# Side-chain replacements in a minibinder against GrdX

The binder covers a surface of the Acetomicrobium protein GrdX that has two main parts: a helical stretch mixing acidic and hydrophobic side chains, and a neighbouring loop bearing leucine, tryptophan and valine.

The target sequence is: MIIISNNQRVTSFFNENEKVIFVEGSPLRVLREAKKYVHIGYALYGHPLAGNDRLWVNPYRTVVLVGPYKTINSRSVVAIEESIERLCYCVSYFDMNPSRLDDYSLIDYELLISMFPMQEFLIEDEKEVLL

The 70-residue starting binder is: GPFDVVRRYIRLFRAAVSSMPLSKDEIRGLLDQAQVLVDRAVEMSKSPDDAEAEREARETIEALRREYLN

Here is the predicted structure of the unmutated complex.
């Protein structure tokens, strides 16, 4: 499992136990880094824009990858490319207000933690109710 | 407590809906995500104070759904 994030709260939490990649910059740079892994056989764990608040203004993003597998996962390729395209339209909307950055960071972290079973991930099969 | 995350999310939600044009589908998605955070907070809750915070969070989300999705 690989975790790619621009959020230090995430990278500090996982830095000893999982492969964690910190990316400086916007969420777009996070997705572009994740794309490299998808193209060598990793699959996205969840949708890259799912689990976020759809507040395209959130300057933090975390992507989880599993693998690699022998064959490239075509659904992951489509999802990462569509996600990059969508964020390209949103790049000027990232909210860099210092008074809200900590809240954005915490929300990104908490949504990530909700994907992992301390109990179980029945909801991960849960349909794309996520936004 | 575990519901501080929900309160922070709601503040970000209010700021977003005030400052940018969001469709009803986008607003519904944001409020559905708030519910996910409530469910996680409930899972982590351990005290009677958490029960009151849960009720407040659920009431707030329901009020927001009525305000923005009707």

All structures and outcomes here come from a structure prediction model, and real binding may differ. Each round alters the incumbent, the best design so far, which meets the target through two helices and the loop between them.

## Round 1: leucine 12 to arginine

After this replacement, the binder is predicted to hold the target more loosely than the incumbent does. Leu12, in the first helix, rests against the target's Arg100, Asp103 and Tyr104. The variant cannot be placed reliably, but a positive charge beside Arg100 is plausibly unwelcome.

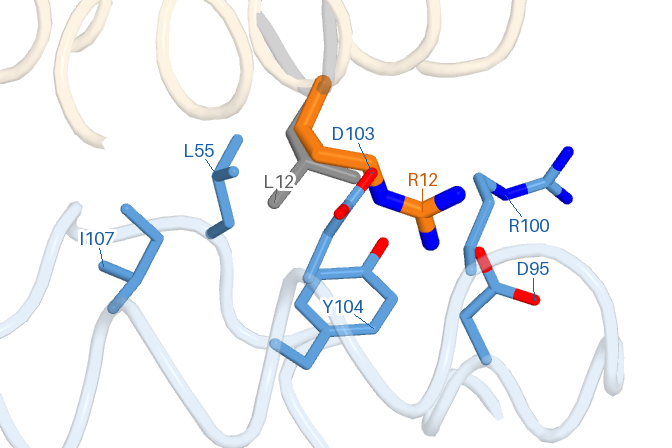
Leucine 12 (gray) to arginine (orange), with the variant laid onto the earlier pose, near the target's Arg100, Asp103 and Tyr104 (blue). These views use one predicted model apiece and draw its polar contacts as dashes; only those that persist from model to model count as bonds in the text.

## Round 2: leucine 12 to tyrosine

Predicted binding is essentially unaffected. Tyrosine keeps leucine's partners, reaches the target's Ile107 and hydrogen-bonds to Asp103, while the binder's Arg8 loses its salt bridge to Asp102. The site seems to accept a large uncharged side chain, but without a net gain Leu12 stays.

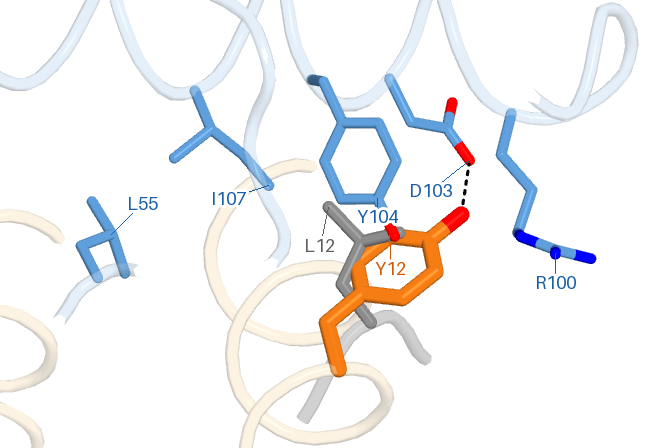
Leucine 12 to tyrosine, with the target's Arg100, Asp103, Tyr104 and Ile107.

## Round 3: arginine 40 to phenylalanine, glutamate 43 to arginine

These second-helix replacements leave an about equally good binder in the prediction. Phe40 preserves arginine's contact with the target's Ile113 and Ser114 but gives up the salt bridge to Glu110. Where Glu43 had no lasting partner, Arg43 meets the target's Met118 and hydrogen-bonds to the Phe116 backbone. Gain and loss may cancel, and neither replacement is kept.

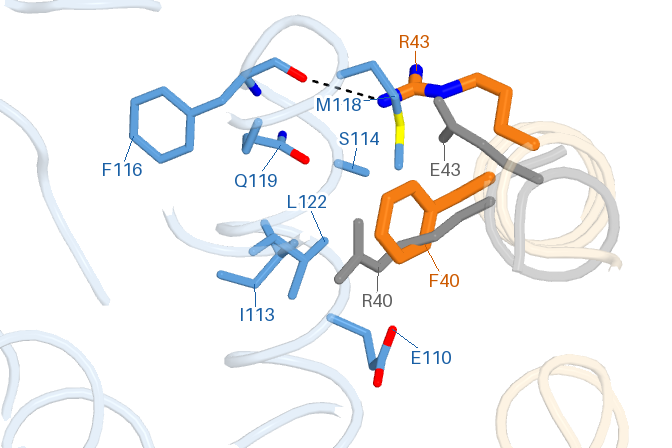
Arginine 40 to phenylalanine and glutamate 43 to arginine, with the target's Glu110, Ile113, Phe116 and Met118.

## Round 4: valine 5 to asparagine

With this change, the binder is expected to grip less tightly than the incumbent. Val5, early in the first helix, lies against the target's Leu106 and Glu110. No dependable pose emerges for the variant, though a polar amide is probably a poor partner for that leucine.

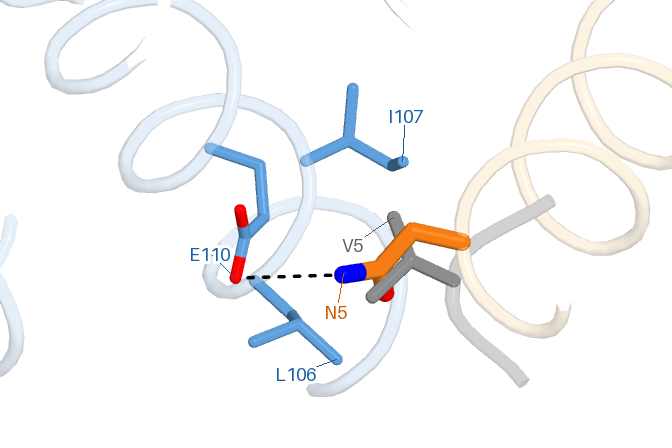
Valine 5 to asparagine, with the target's Leu106, Ile107 and Glu110.

## Round 5: arginine 11 to asparagine

Computed binding stays about the same. Arg11, in the first helix, forms a salt bridge with the target's Asp103, whereas the shorter, neutral asparagine makes no persistent contact. The bridge appears dispensable, perhaps because the binder's Arg8 also pairs with Asp103. The incumbent is retained.

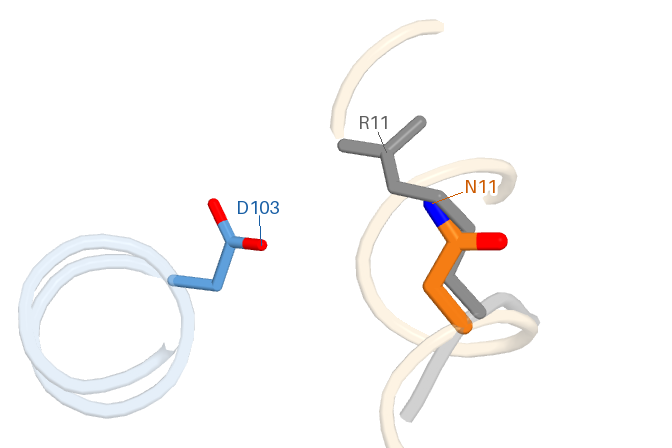
Arginine 11 to asparagine, with the target's Asp103.

## Round 6: tyrosine 9 to phenylalanine, leucine 37 to glutamine

Together these make a weaker predicted binder. Tyr9, in the first helix, touches the target's Ile107, and Leu37, in the second, touches Leu111. One replacement removes a hydroxyl and the other makes a hydrophobic contact polar. Either could be responsible, and the variant's position is too uncertain to show new contacts.

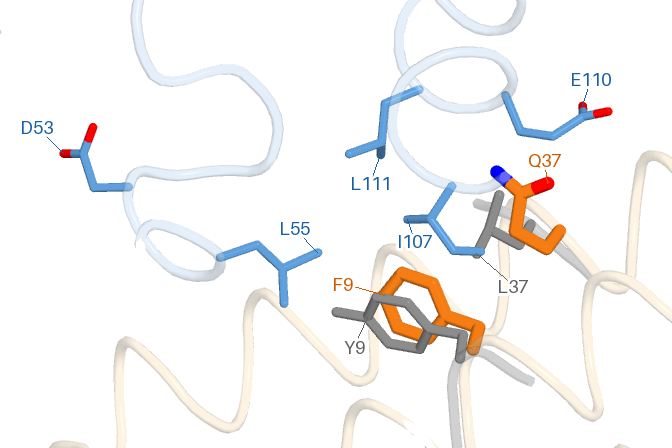
Tyrosine 9 to phenylalanine and leucine 37 to glutamine, with the target's Ile107 and Leu111.

## Round 7: arginine 8 to tyrosine, methionine 20 to leucine

After both replacements, the modelled hold is far looser than the incumbent's. Arg8, in the first helix, forms salt bridges with the target's Asp102 and Asp103 and leans on Leu106. Met20, in the binder's loop, lies against the target's Trp56 and Val57. The variant has no trustworthy pose, and this round alone cannot divide the blame.

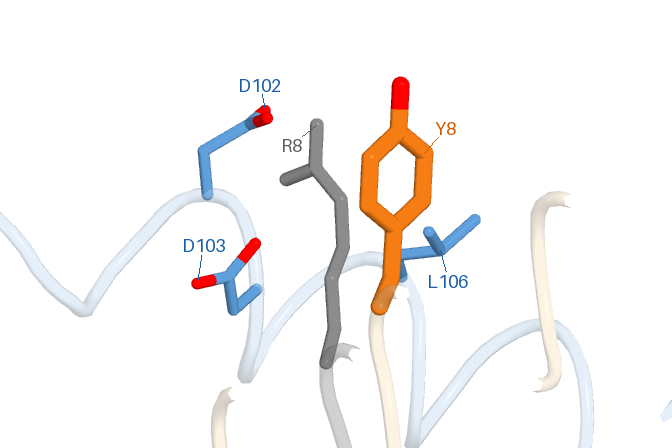
Arginine 8 to tyrosine, with the target's Asp102, Asp103 and Leu106.

## Round 8: arginine 8 to histidine

Predicted binding suffers. Histidine is shorter than arginine and mostly uncharged at neutral pH, so it is unlikely to sustain the bridges to the target's Asp102 and Asp103. This remains an inference, since the model cannot settle on a pose.

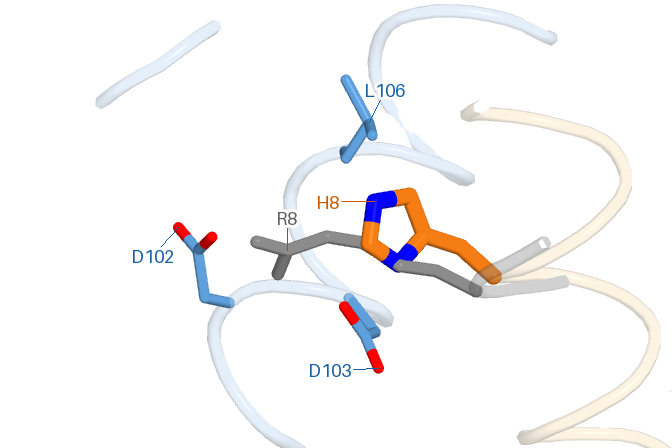
Arginine 8 to histidine, with the target's Asp102, Asp103 and Leu106.

## Round 9: arginine 8 to tyrosine

On its own, this replacement leaves a much weaker binder in the prediction. The pose is again uncertain, but Tyr8 is evidently enough to produce a loss like that of round 7. Both rings tried here fare poorly, suggesting that the target's paired aspartates call for a long, positive side chain.

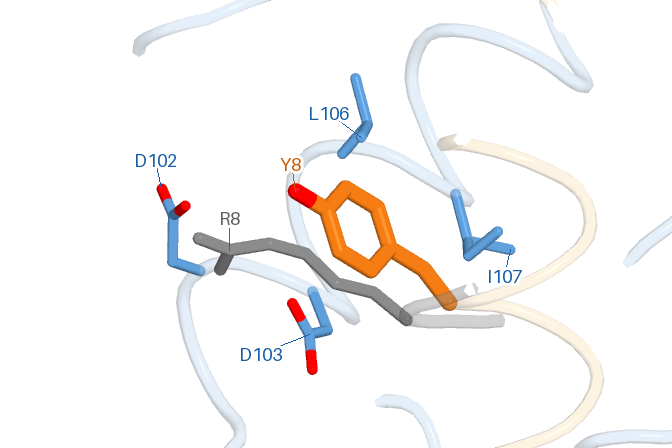
Arginine 8 to tyrosine, with the target's Asp102, Asp103, Leu106 and Ile107.

## Round 10: alanine 16 to glutamate

With this replacement, the binder is predicted to hold on far more tightly than the incumbent. Ala16, in the first helix, only grazes the target's Leu55. Glutamate extends along Leu55, Trp56 and Val57 and hydrogen-bonds to the backbone of the last two. A carboxylate is well suited to accepting bonds from a loop's free backbone NH groups, which probably explains the gain. This variant becomes the incumbent.

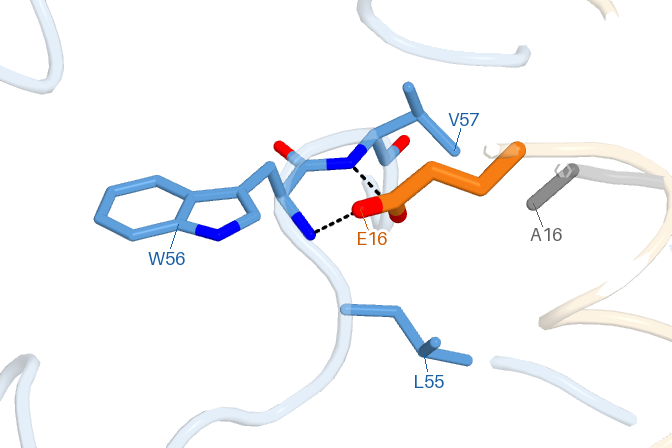
Alanine 16 to glutamate, with the target's Leu55, Trp56 and Val57.

## Round 11: alanine 15 to histidine, glutamine 33 to asparagine

Computed binding improves. In the first helix, Ala15 hardly reaches the target's Arg100, whereas histidine lies against it and hydrogen-bonds to both Arg100 and Asp95. In the second helix, Asn33 keeps glutamine's contact with the target's Leu111 and adds a hydrogen bond to the Asp53 backbone. Either set of polar contacts could help, and both replacements are carried forward.

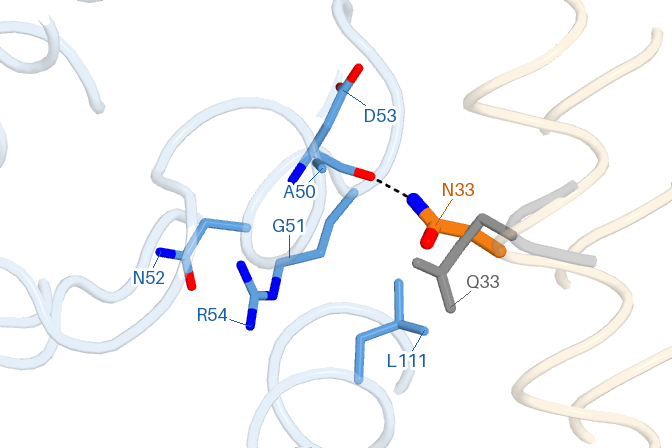
Glutamine 33 to asparagine, with the target's Asn52, Asp53 and Leu111.

## Round 12: methionine 20 to isoleucine, methionine 44 to glutamine

The pair yields a stronger predicted binder. Ile20 stays against the target's Trp56 and Val57 but drops methionine's contact with Tyr93. In the second helix, Gln44 just brushes the target's Met118, where Met44 had no stable partner. The binder's Arg8 also picks up its bridge to Asp102. These small shifts offer no clear explanation, but both replacements join the incumbent.

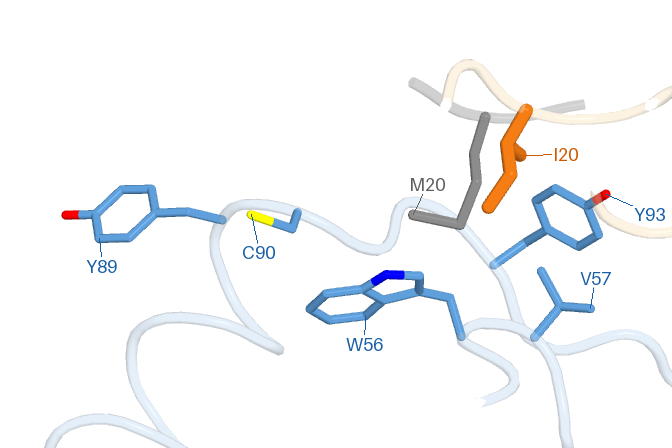
Methionine 20 to isoleucine, with the target's Trp56, Val57 and Tyr93.

## Round 13: glutamate 16 to tyrosine, leucine 22 to isoleucine

After these changes, the expected grip is much looser than the incumbent's. Tyr16 touches the target's Val57 and Tyr104 but lacks glutamate's backbone hydrogen bonds. In the binder's loop, Ile22 loses leucine's faint contact with the target's Trp56, and elsewhere His15 lets go of Asp95. The missing backbone bonds are a likely cause, although Ile22 may contribute.

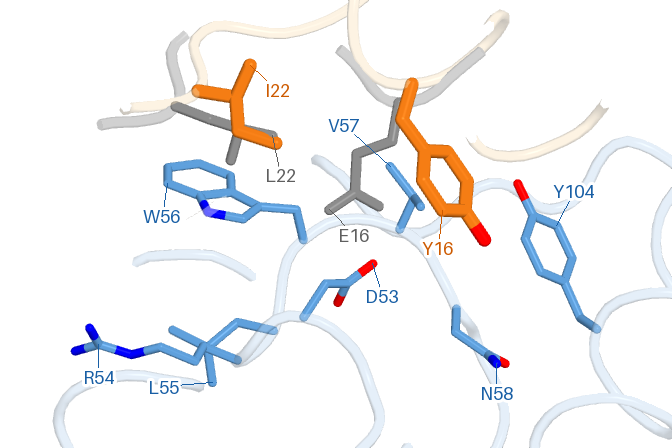
Glutamate 16 to tyrosine and leucine 22 to isoleucine, with the target's Leu55, Trp56, Val57 and Tyr104.

## Round 14: arginine 11 to methionine, glutamate 26 to leucine

Modelled binding suffers badly. Met11 abandons the salt bridge to the target's Asp103. Leu26, in the second helix, trades glutamate's bridge to the target's Arg86 for contact with Trp56. Because losing the Arg11 bridge was tolerated in round 5, suspicion falls on position 26, though that earlier test used a different residue and incumbent.

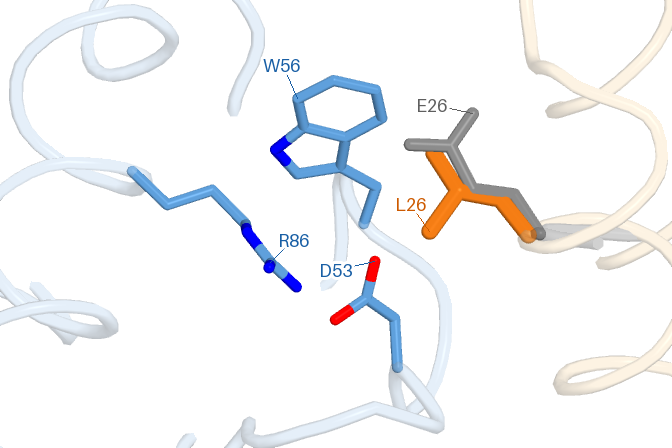
Glutamate 26 to leucine, with the target's Asp53, Trp56 and Arg86.

## Round 15: glutamate 26 to proline, asparagine 33 to arginine

The result is a far weaker predicted binder. Pro26 loses the bridge to the target's Arg86 and only skims Asn52, and proline can also disturb a helix. Arg33 remains against the target's Leu111 and forms a salt bridge with Asp53, but gives up asparagine's backbone hydrogen bond, which in this incumbent goes to Asn52. A new salt bridge does not guarantee a net gain.

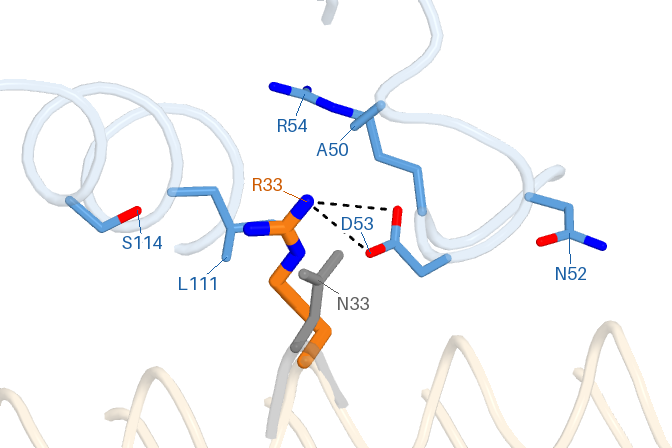
Asparagine 33 to arginine, with the target's Asn52, Asp53 and Leu111.

## Round 16: glutamate 16 to alanine

After this reversal, the binder is computed to hold on more loosely than the incumbent. Alanine scarcely reaches the target's Leu55 and Val57, and the backbone hydrogen bonds vanish. The binder's Tyr9 and Leu12 also lose touch with Leu55. This single change supports the reading that Glu16 secures the target's loop.

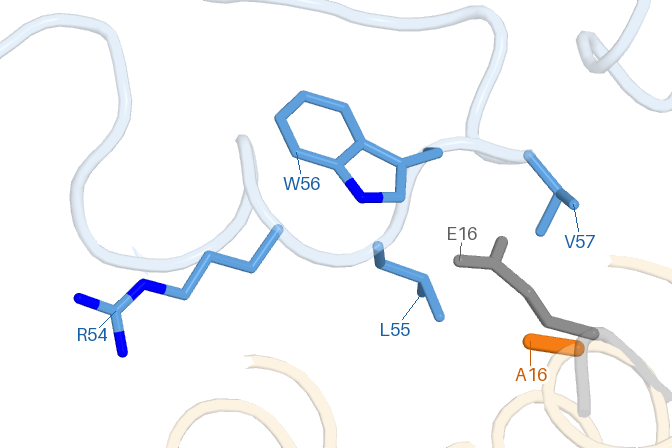
Glutamate 16 to alanine, with the target's Leu55, Trp56 and Val57.

## Round 17: leucine 12 to alanine, glutamate 26 to isoleucine

Predicted binding declines. Leu12 now nestles among the target's Leu55, Arg100, Asp103, Tyr104 and Ile107, of which alanine retains only Tyr104. Ile26 touches the target's Trp56 but cannot pair with Arg86. Both an underfilled site and a lost salt bridge are plausible costs, and they cannot be separated here.

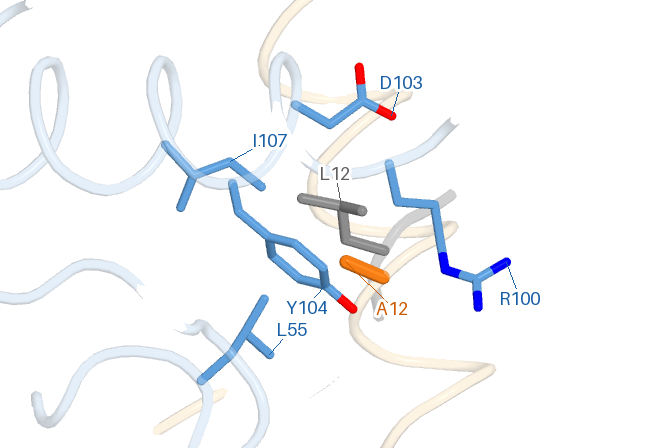
Leucine 12 to alanine, with the target's Leu55, Arg100, Asp103, Tyr104 and Ile107.

## Round 18: phenylalanine 13 to leucine

This first-helix replacement leaves a much weaker binder in the model. Both side chains make only glancing contact with the target's Leu55, so direct contacts do not explain the loss. Elsewhere, the binder's Ile20 shifts from Trp56 toward Tyr93, and its Val36 leaves Leu111. The ring may support the binder's own fold.

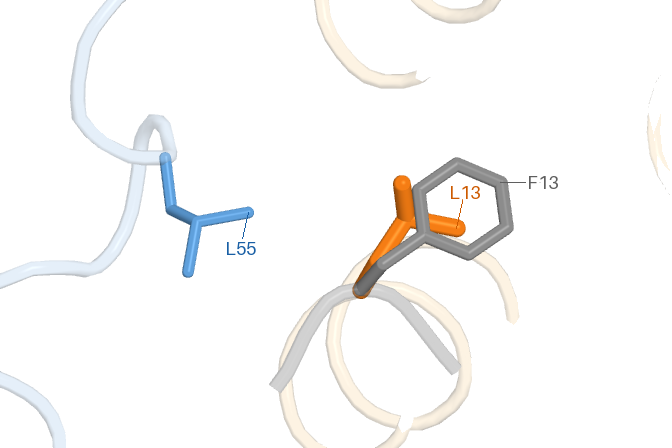
Phenylalanine 13 to leucine, with the target's Leu55.

## The final design

The best design overall comes from round 12. It carries His15, Glu16, Ile20, Asn33 and Gln44, has a confidently modelled interface, and is predicted to bind far better than the starting design.

Its sequence is: GPFDVVRRYIRLFRHEVSSIPLSKDEIRGLLDNAQVLVDRAVEQSKSPDDAEAEREARETIEALRREYLN

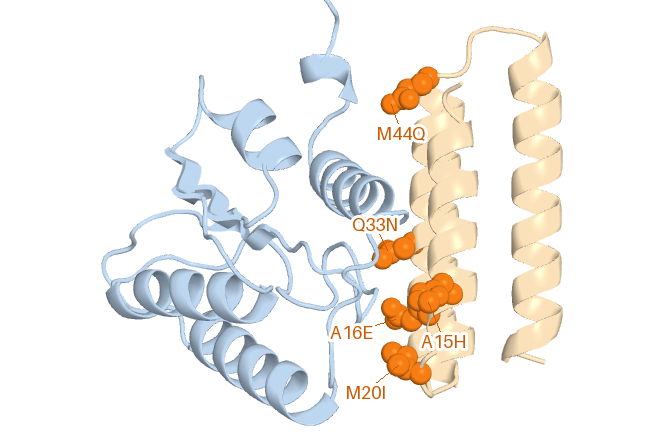
The final complex, with the target pale blue, the binder pale orange and side chains that differ from the start as orange spheres.

## What GrdX wants from a binder

The predictions most clearly favor two charged anchors on the binder: a glutamate at position 16, accepting hydrogen bonds from the backbone of the target's Trp56 and Val57, and an arginine at position 8, facing Asp102 and Asp103. Between them, position 12 suits a sizeable uncharged residue such as leucine or tyrosine. The predictions also favor keeping Val5 against the target's Leu106, and keeping Phe13 despite its minimal contact.

Evidence from paired replacements is less direct. It supports the binder's Glu26 opposite the target's Arg86, the hydrogen-bonding His15 and Asn33, Ile20 together with Gln44, and retaining Tyr9 and Leu37 against the target's Ile107 and Leu111. Position 11 appears more forgiving, as do positions 40 and 43 when changed together.

The changes to avoid, according to the predictions, are a histidine or tyrosine at position 8, a positive charge at 12, a polar amide at 5, a leucine at 13, and giving up the carboxylate at 16 or, probably, at 26.